# Design review: a nanobody against dTTP/UTP pyrophosphatase

The target is dTTP/UTP pyrophosphatase from Bacteroidota, and the binder is a nanobody. Both chains are numbered sequentially, not by an antibody scheme.

Target sequence: MLENLEKYKIILASNSPRRKELLSGLGIKYEVKTLPGIEETYPDTLKAEEIPLYIACEKAAAYRNTMHPDELIITADTIVWLDGVVMGKPHNEDDARQMLWKLSGKTHQVITGVCLTTVGAQRSFSAVTEVTFAELSDEEIDYYIRVYKPMDKAGSYGIQEWIGFIGVRGISGSYFNVMGLPVQRLYTELKKL

Starting nanobody, the first template: QVQLVESGGGLVQAGGSLRLSCVVSGSFSSNYLMGWYRQAPGKQRELVAAIKSDGSTDYVDSVKGRFTISKDNAKKTVYLQMNSLKPEDTADYFCNLFQFISDEGIVWGQGTQVTVSS

The predicted pose of the binder on its target:
């Protein structure tokens, strides 16, 4: 499958272990390549899917200056979006605790923007998954932070971890998107190339 | 295919004003972000001001109160009014267009030079 991609050297522009695992699940050959010094800033006027789309395309622009003609570069960005606010990576444990308190008992969106870049073209798309948390007790939140240390994760959680087992009542959309890459939608877009 | 053409750059004395224009040709989405960026010699390109299709704006702190971004939908044009110019505003100024979901990604103009003499 995806034989139309045989002409490309596919580059995943991410060091995320989760994105590597997810892309490997498509059964395609790729390399990991990241560039230092890429900024992940965006204008404050952006909201929801606009944010990760902008960031994914901004990352892609950095690679375009040095990319080879046969390369297909995949960039992505994932945010947790609740009540008009991006829940980023926590700065400390108190920040993580506050994020989980805000997510508790609510439905939030996990939104990934993906940008596919060749020397001749770019294509971008977003994927949204709604995640509904049960009410989480203070004890459950403190235990999760202490044991799992979710300091490297947007929204201070990984759905594949204990908190997903005890705290996620349901999802609408791709589970894999919550992990960081909407691989079903990516597969569909890759077939169009 | 969308193309952007900047104009209005030039040489100006400190304290003076310039108005940059960015004209968009071709068909593009009604949901977009346009921005003005600048790049001084030897420096990274930086955001100066941005405007969304809904009219909301954002500015880098160093230009707040001095620069104004605006748009004219009928003319497919975005402006940067630059007042109270300082020598540190000297740079190449670029506009861009981001349509969020498109086959073109972020489209850049060719740039227009602004030089502010003391």
């Amino acid at each position: 499958m995806l034989e139309n991609l045989e002409k490309y050297k596919i580059i995943l522009a991410s060091n995320s272990p989760r994105r590597k695992e997810l892309l490997s699940g498509l059964g395609i050959k790729y390399e990991v390549k990241t560039l230092p010094g890429i900024e992940e800033t965006y204008p404050d006027t952006l909201k929801a899917e606009e944010i990760p789309l902008y960031i994914a395309c901004e990352k892609a622009a950095a690679y375009r200056n040095t990319m080879h003609p046969d390369e297909l570069i995949i960039t992505a960005d994932t945010i947790v979006w609740l009540d008009g606010v991006v829940m980023g990576k926590p700065h400390n444990e108190d920040d993580a605790r506050q994020m989980l308190w805000k997510l508790s008992g609510k439905t939030h969106q996990v939104i990934t923007g993906v940008c596919l870049t060749t020397v001749g073209a770019q294509r971008s798309f977003s994927a949204v998954t709604e995640v509904t948390f049960a009410e989480l007790s203070d004890e459950e939140i403190d235990y999760y932070i202490r044991v799992y240390k979710p300091m490297d994760k947007a929204g201070s959680y990984g759905i594949q971890e204990w908190i997903g087992f005890i705290g996620v009542r349901g999802i609408s959309g791709s589970y894999f998107n919550v992990m960081g890459l909407p691989v079903q939608r990516l597969y569909t877009e890759l077939k169009k190339l | 295919q969308v193309q952007l053409v900047e104009s209005g750059g030039g040489l100006v004395q400190a304290g003076g004003s310039l108005r940059l224009s960015c004209v968009v040709s071709g068909s593009f989405s009604s949901n977009y972000l346009m921005g003005w960026y600048r790049q001084a010699p030897g420096k990274q390109r930086e955001l100066v001001a941005a405007i969304k299709s809904d009219g909301s704006t954002d500015y880098v702190d160093s230009v707040k109160g001095r620069f104004t971004i605006s748009k004219d939908n009928a003319k497919k044009t975005v402006y940067l009014q630059m007042n109270s110019l300082k020598p540190e505003d000297t740079a190449d100024y670029f506009c861009n267009l981001f349509q969020f979901i498109s086959d073109e990604g972020i489209v850049w103009g060719q740039g227009t030079q602004v030089t502010v003499s003391s």

All structures and all effects on binding described here are computed, inferred from how a structure prediction model scored each interface, and none has been measured.

1. The first design carried two mutations in CDR3, F to A at position 100 and I to V at position 101. In the template, the binder's F100 lay against the target's L46 and E50, and its backbone hydrogen-bonded to S124. I101 rested on the target's L53. The design was inferior by the score, so the template was kept. A100 only grazed E50 and L53, and V101 had no lasting contact. A likely reason is lost hydrophobic surface, since both new side chains are smaller, though the two changes were not separated.

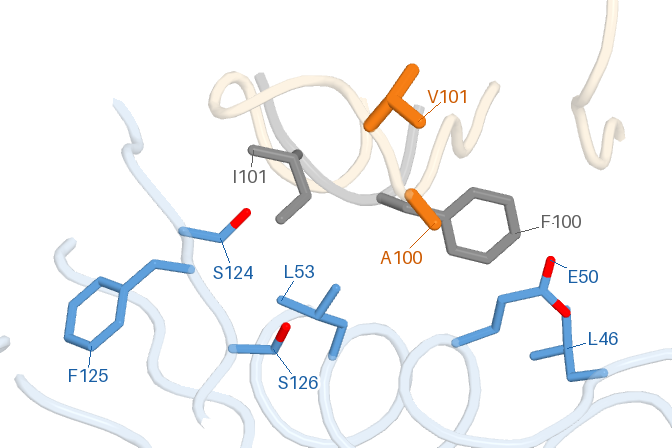
Close-up of F100A and I101V with target residues L46, E50, L53, S124, F125 and S126; the old side chains are gray, the new ones orange and the target blue. Each close-up shows one of several predicted models, with close polar atoms joined by dashes; the discussion ignores those that don't recur across predictions.

2. The same two CDR3 positions changed again, this time F to K at position 100 and I to N at position 101. The template residues were the ones just described, F100 against L46 and E50 and I101 against L53. This design was predicted to destabilize the complex, and the template did not change. The model gave no reliable placement for K100 or N101, so their contacts cannot be read. Putting a charged and a polar side chain where two hydrophobic ones had been probably costs favorable packing.

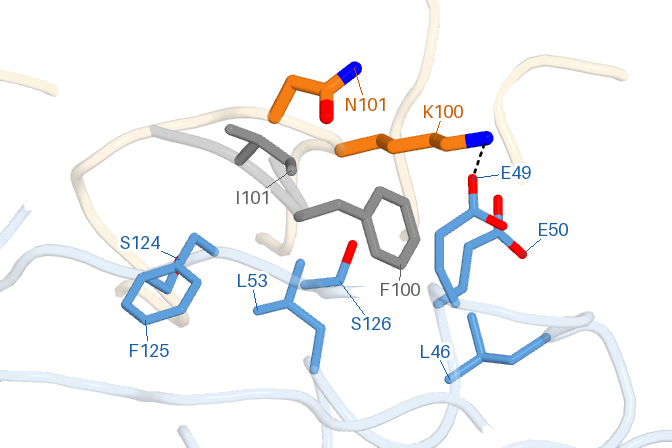
Close-up of F100K and I101N with target residues L46, E49, E50, L53, S124, F125 and S126.

3. Four mutations came together: L to I at position 33 in CDR1, and in CDR3 S to G at position 102, G to R at position 105 and I to V at position 106. L33 packed against the target's P43, L46 and Y54, and I106 against C57. S102 lightly touched Q122, R123 and S124, while G105 brushed Q122. The design was expected to be a weaker binder, and none of the four was carried forward. I33 and V106 kept their predecessors' contacts, G102 had none that lasted, and R105 only skimmed S124. Elsewhere, W108 gained contact with A61, but F100 lost its backbone hydrogen bond to S124 and I101 its packing on L53. Those two losses may explain the result, but they cannot be traced to one mutation.

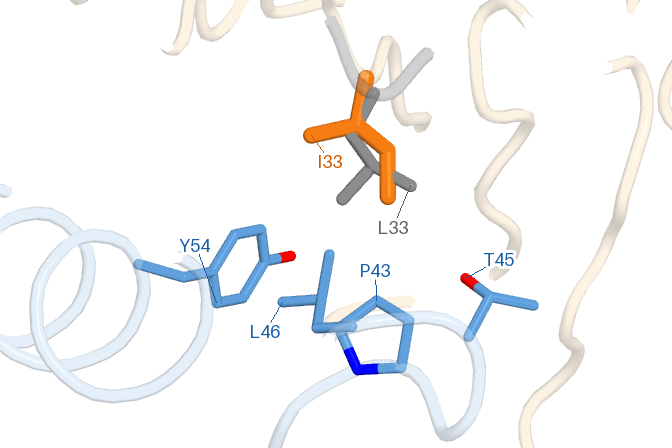
Close-up of L33I with target residues P43, T45, L46 and Y54.

4. Two CDR3 mutations were made, S to G at position 102 and G to P at position 105. Both template residues made only light contact, S102 with Q122, R123 and S124, and G105 with Q122. The design was superior by the score and became the template, with G102 and P105 carried forward. The backbone of G102 now hydrogen-bonded with that of S124, and the backbone of E104 with that of Q122. P105 packed against C57, Q122 and S124. The likely gain is a loop held more closely along the target's strand, with added nonpolar contact from proline.

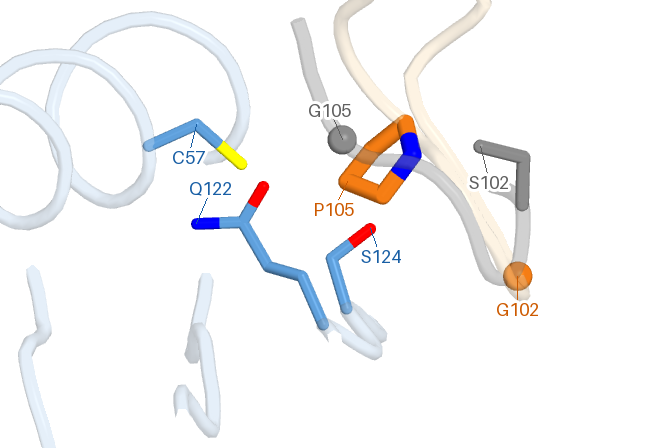
Close-up of G105P and S102G with target residues C57, Q122 and S124.

5. The next design combined K to E at position 52 in CDR2 with three CDR3 mutations: F to Y at position 98, G to A at position 102 and D to G at position 103. K52 formed a salt bridge with the target's E50 and hydrogen-bonded to the backbone of T45. F98 packed on L53, Y54 and C57, G102 paired with S124 through the backbone, and D103 formed a salt bridge with R123. The design was far inferior by the score, and the template stood. No new contact could be placed with confidence. Charge offers a plausible reason: E52 would face E50 with like charge, and G103 cannot pair with R123.

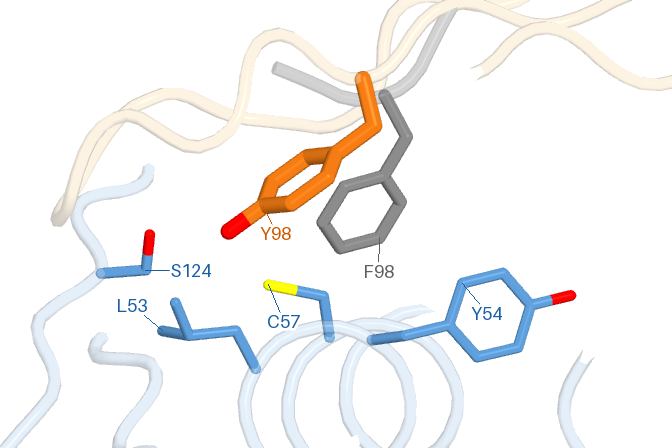
Close-up of F98Y, laid onto the earlier design's pose, with target residues L53, Y54, C57 and S124.

6. Here N became H at position 31 in CDR1 and F became P at position 98 in CDR3. N31 just reached the target's E50, whereas F98 was buried against L53, Y54 and C57. The design was predicted to destabilize the complex strongly, and neither mutation was kept. Neither new residue was placed reliably. Proline is smaller than phenylalanine and has no aromatic ring, so poorer filling of the hydrophobic patch is a reasonable suspicion, but H31 may also have contributed.

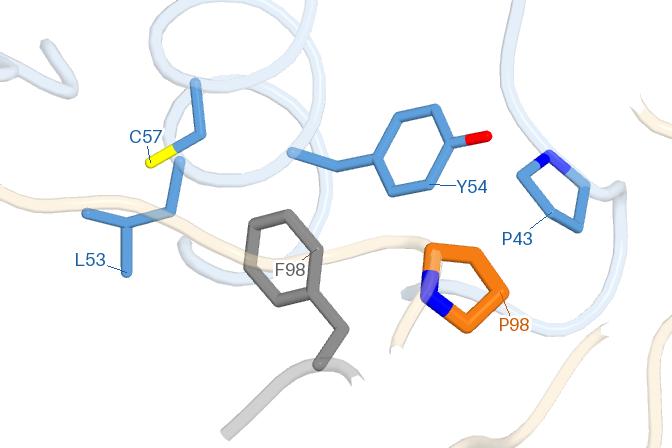
Close-up of F98P, laid onto the earlier design's pose, with target residues P43, L53, Y54 and C57.

7. Four mutations were combined: D to N at position 58 in CDR2, and G to R at position 102, D to L at position 103 and E to D at position 104 in CDR3. D58 packed on P43 and D44 and hydrogen-bonded to the backbone of D44, despite sitting near that residue's like charge. G102 and E104 paired through their backbones with S124 and Q122, and D103 held R123 by a salt bridge. The design was expected to be a much weaker binder, so the template was retained. The new contacts could not be resolved. Leucine cannot replace the charge pairing with R123, which may be part of the cause.

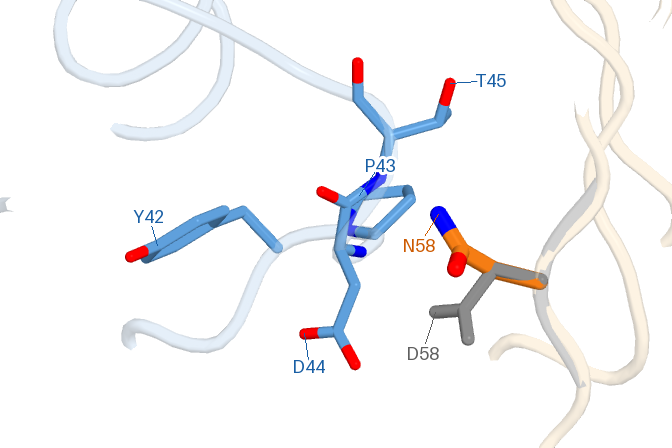
Close-up of D58N, laid onto the earlier design's pose, with target residues Y42, P43, D44 and T45.

8. Two CDR3 mutations followed, F to I at position 98 and E to I at position 104. F98 packed on the target's L53, Y54 and C57, and the backbone of E104 hydrogen-bonded with that of Q122. By the score this design was far inferior, and the template was unchanged. No dependable pose emerged for either isoleucine. Position 98 stayed hydrophobic while position 104 lost its charge, but the contacts do not show which change mattered.

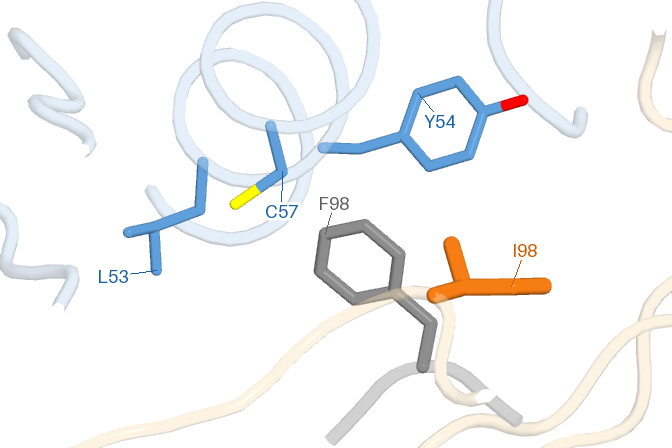
Close-up of F98I with target residues L53, Y54 and C57.

9. This design changed S to Q at position 56 and D to M at position 58, both in CDR2, along with F to N at position 100 and I to N at position 106 in CDR3. S56 hydrogen-bonded to the target's T45, and D58 touched P43 and D44 while hydrogen-bonding to the D44 backbone. F100 packed on L46 and E50, and I106 made slight contact with Q122. The complex was predicted to be heavily destabilized, and all four mutations were dropped. None of the new side chains had a trustworthy position. A polar N100 in place of a large aromatic ring probably weakened the hydrophobic contact, though it was one change among four.

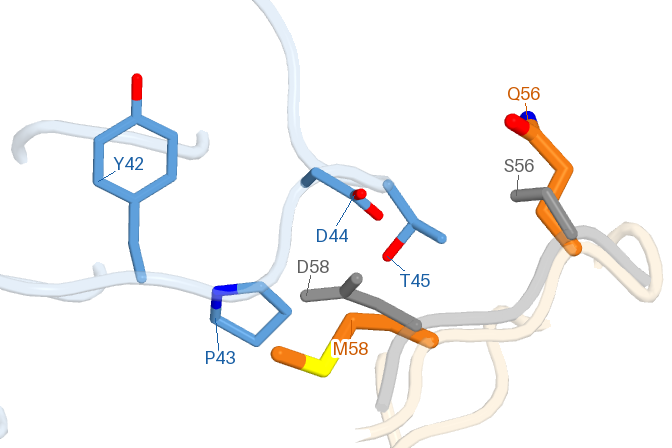
Close-up of D58M and S56Q with target residues Y42, P43, D44 and T45.

10. S became P at position 29 in CDR1, and I became Q at position 106 in CDR3. S29 had no lasting contact with the target, and I106 had only a slight one with Q122. The design was expected to be a stronger binder and became the template, carrying P29 and Q106 forward. P29 still made no steady contact. Q106 hydrogen-bonded to the target's E58, and K52 gained packing on L46. A polar side chain able to hydrogen-bond suits the charged E58, which probably helped, but any effect of P29 was not isolated.

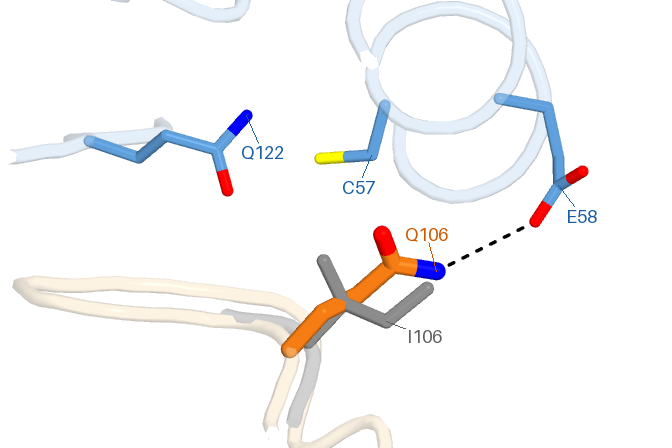
Close-up of I106Q with target residues C57, E58 and Q122.

11. The mutations were D to N at position 103 and P to G at position 105, both in CDR3. D103 formed the salt bridge with the target's R123, and P105 packed on C57, Q122 and S124. The design was far inferior by the score, leaving the template in place. N103 still packed on R123 but without the charge pairing, and G105 only grazed the residues proline had covered. The backbone of Q106 gained a hydrogen bond to Q122, while A50 lost P43, K52 lost L46 and the backbone of F100 lost S124. The combined losses fit the fall, but do not divide the blame.

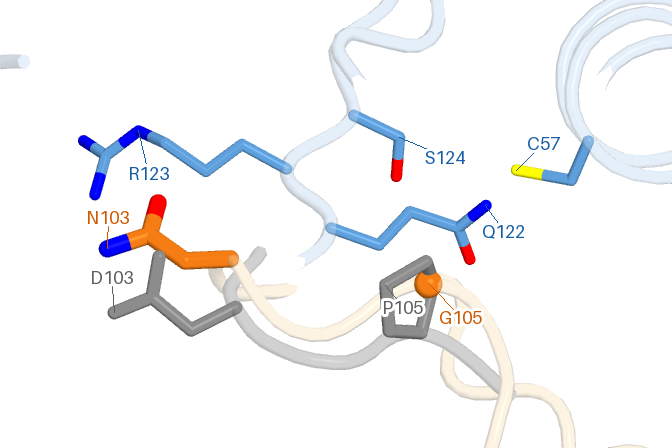
Close-up of P105G and D103N with target residues C57, Q122, R123 and S124.

12. D to Y at position 58 in CDR2 was joined by F to T at position 98, F to L at position 100 and D to S at position 103 in CDR3. D58 packed on P43 and hydrogen-bonded to the D44 backbone. F98 covered L53, Y54 and C57, F100 covered L46 and E50, and D103 paired with R123. This design was predicted to be a much weaker binder, and nothing was carried forward. Its new contacts remained uncertain. Both aromatic rings in CDR3 and the negative charge at position 103 had gone, so loss of hydrophobic and charge contacts together is a fair inference.

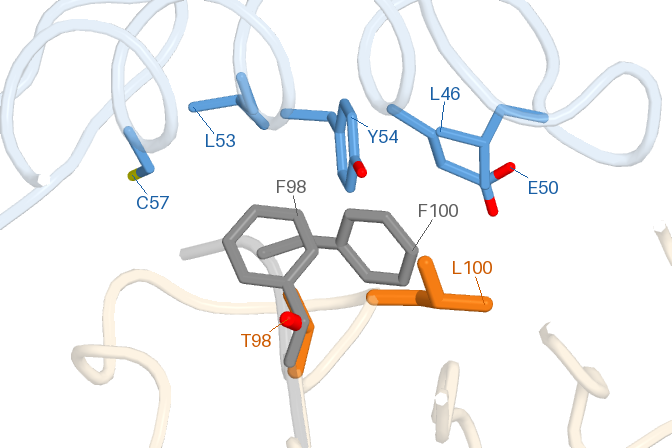
Close-up of F100L and F98T, laid onto the earlier design's pose, with target residues L46, E50, L53, Y54 and C57.

13. In CDR3, F became L at position 98 and Q became E at position 106. F98 packed on the target's L53, Y54 and C57, and Q106 hydrogen-bonded to E58. The design was predicted to destabilize the complex by a wide margin, and the template was kept. Neither replacement could be located confidently. E106 would bring a negative charge toward the negative E58, a likely source of repulsion, though L98 could also have played a part.

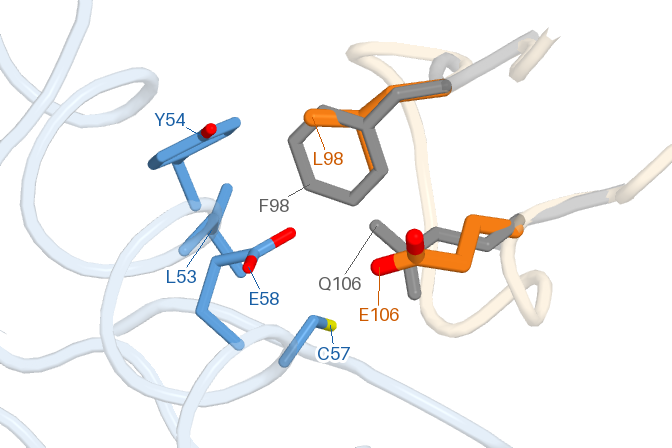
Close-up of Q106E and F98L, laid onto the earlier design's pose, with target residues L53, Y54, C57 and E58.

14. One mutation fell in CDR1, L to F at position 33, and one in CDR2, D to G at position 58. L33 packed on the target's P43, L46 and Y54. D58 packed on P43 and hydrogen-bonded to the D44 backbone. The score placed the design far below the template, which therefore remained. F33 kept all three of its predecessor's contacts, while G58 only skimmed D44 and T45. Since glycine has no side chain to make the old hydrogen bond, position 58 is the likelier weak point, but a cost from the larger F33 cannot be excluded.

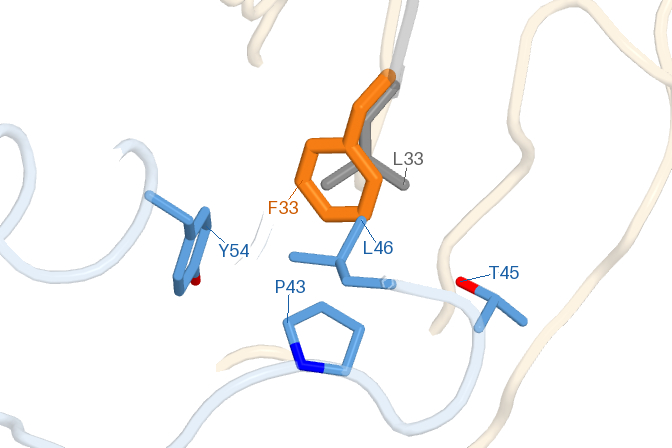
Close-up of L33F with target residues P43, T45, L46 and Y54.

15. Two CDR2 mutations, T to H at position 57 and D to S at position 58, were combined with two in CDR3, F to L at position 98 and F to M at position 100. T57 lightly touched the target's T45, and D58 held P43 and the D44 backbone. F98 packed on L53, Y54 and C57, and F100 on L46 and E50. The design was expected to bind far more weakly, and the template survived. No new contact was dependable. L98 and M100 are hydrophobic but not aromatic, so losing both rings may have hurt, alongside the changes in CDR2.

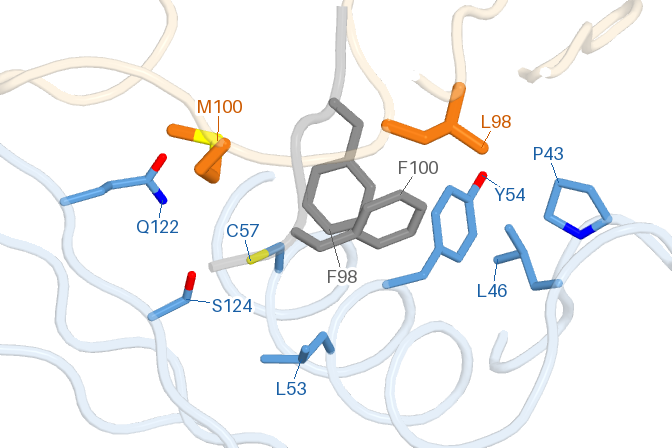
Close-up of F100M and F98L, laid onto the earlier design's pose, with target residues P43, L46, L53, Y54, C57, Q122 and S124.

16. Four CDR3 mutations were combined: F to I at position 98, I to T at position 101, D to N at position 103 and P to G at position 105. F98 packed on the target's L53, Y54 and C57, I101 on L53, and P105 on C57, Q122 and S124, while D103 formed the salt bridge with R123. The design was superior by the score and became the template, with all four mutations carried forward. I98 kept Y54 and C57, and T101 had no steady contact. N103 hydrogen-bonded to the S124 backbone through both its side chain and its own backbone, and G105 paired with Q122 through the backbone. These bonds along the strand may offset the lost salt bridge. The changes at 103 and 105 had scored badly without I98 and T101, so their value appears to depend on the company they keep.

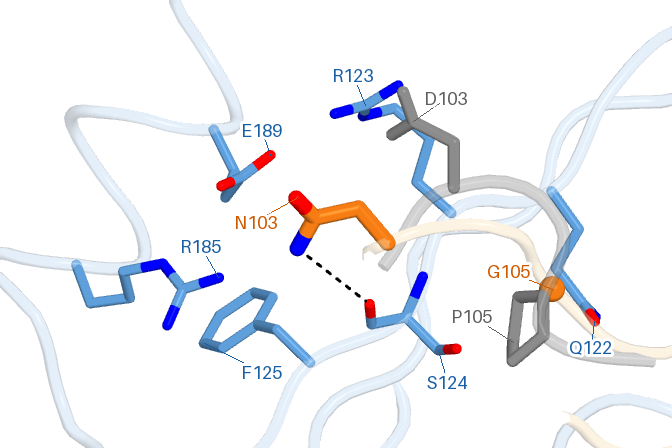
Close-up of D103N and P105G, with the old binder laid onto the new pose, and target residues Q122, R123, S124, F125, R185 and E189.

The last template is the best design overall, and is far superior to the starting nanobody by the score. It differs from the start by S29P, F98I, I101T, S102G, D103N and I106Q; position 105 is glycine again.

Final sequence: QVQLVESGGGLVQAGGSLRLSCVVSGSFPSNYLMGWYRQAPGKQRELVAAIKSDGSTDYVDSVKGRFTISKDNAKKTVYLQMNSLKPEDTADYFCNLIQFTGNEGQVWGQGTQVTVSS

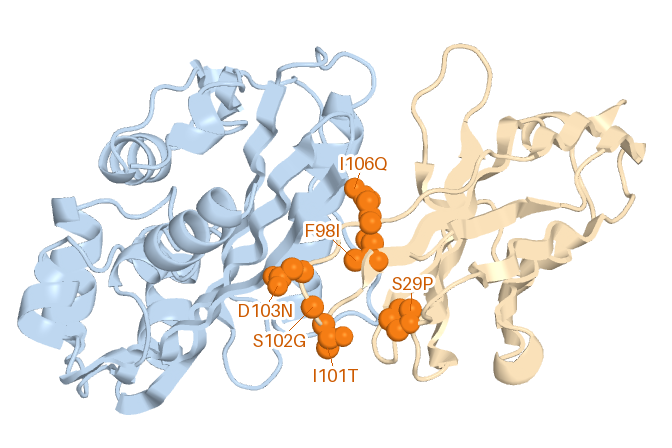
The whole final complex, target pale blue and binder pale orange, with the side chains that differ from the start (S29P, F98I, I101T, S102G, D103N and I106Q) as orange spheres.

**What this target wants from a binder**

The predictions favor a binder that joins hydrophobic contact on the target's helices to hydrogen bonding along its strand at Q122 to S124. Position 98 needs a hydrophobic side chain against Y54 and C57. Phenylalanine served there, and so did isoleucine in the final combination, although isoleucine had failed beside E104I. Position 100 is best left as phenylalanine against L46 and E50: alanine, lysine, asparagine, leucine and methionine all appeared in losing designs, always with other mutations. L33 also looks worth keeping, since isoleucine and phenylalanine matched its contacts without giving a better design.

In CDR2, the predictions favor a positive K52 facing E50 and an aspartate at 58 bonded to the D44 backbone. Every design that replaced D58 fell far behind, but none tested it alone. In the rest of CDR3, glycine at 102 and glutamine at 106 were both carried in winning designs, whereas glutamate at 106 risks repulsion from E58. Position 103 can be aspartate, paired with R123, or asparagine, bonded to the S124 backbone, but asparagine was favored only in the final combination. Position 105 accepted proline or glycine depending on its neighbors. What to avoid, then, is negative charge near E50 or E58, small or polar residues at position 100, and judging the CDR3 positions one by one, since they appear to act together.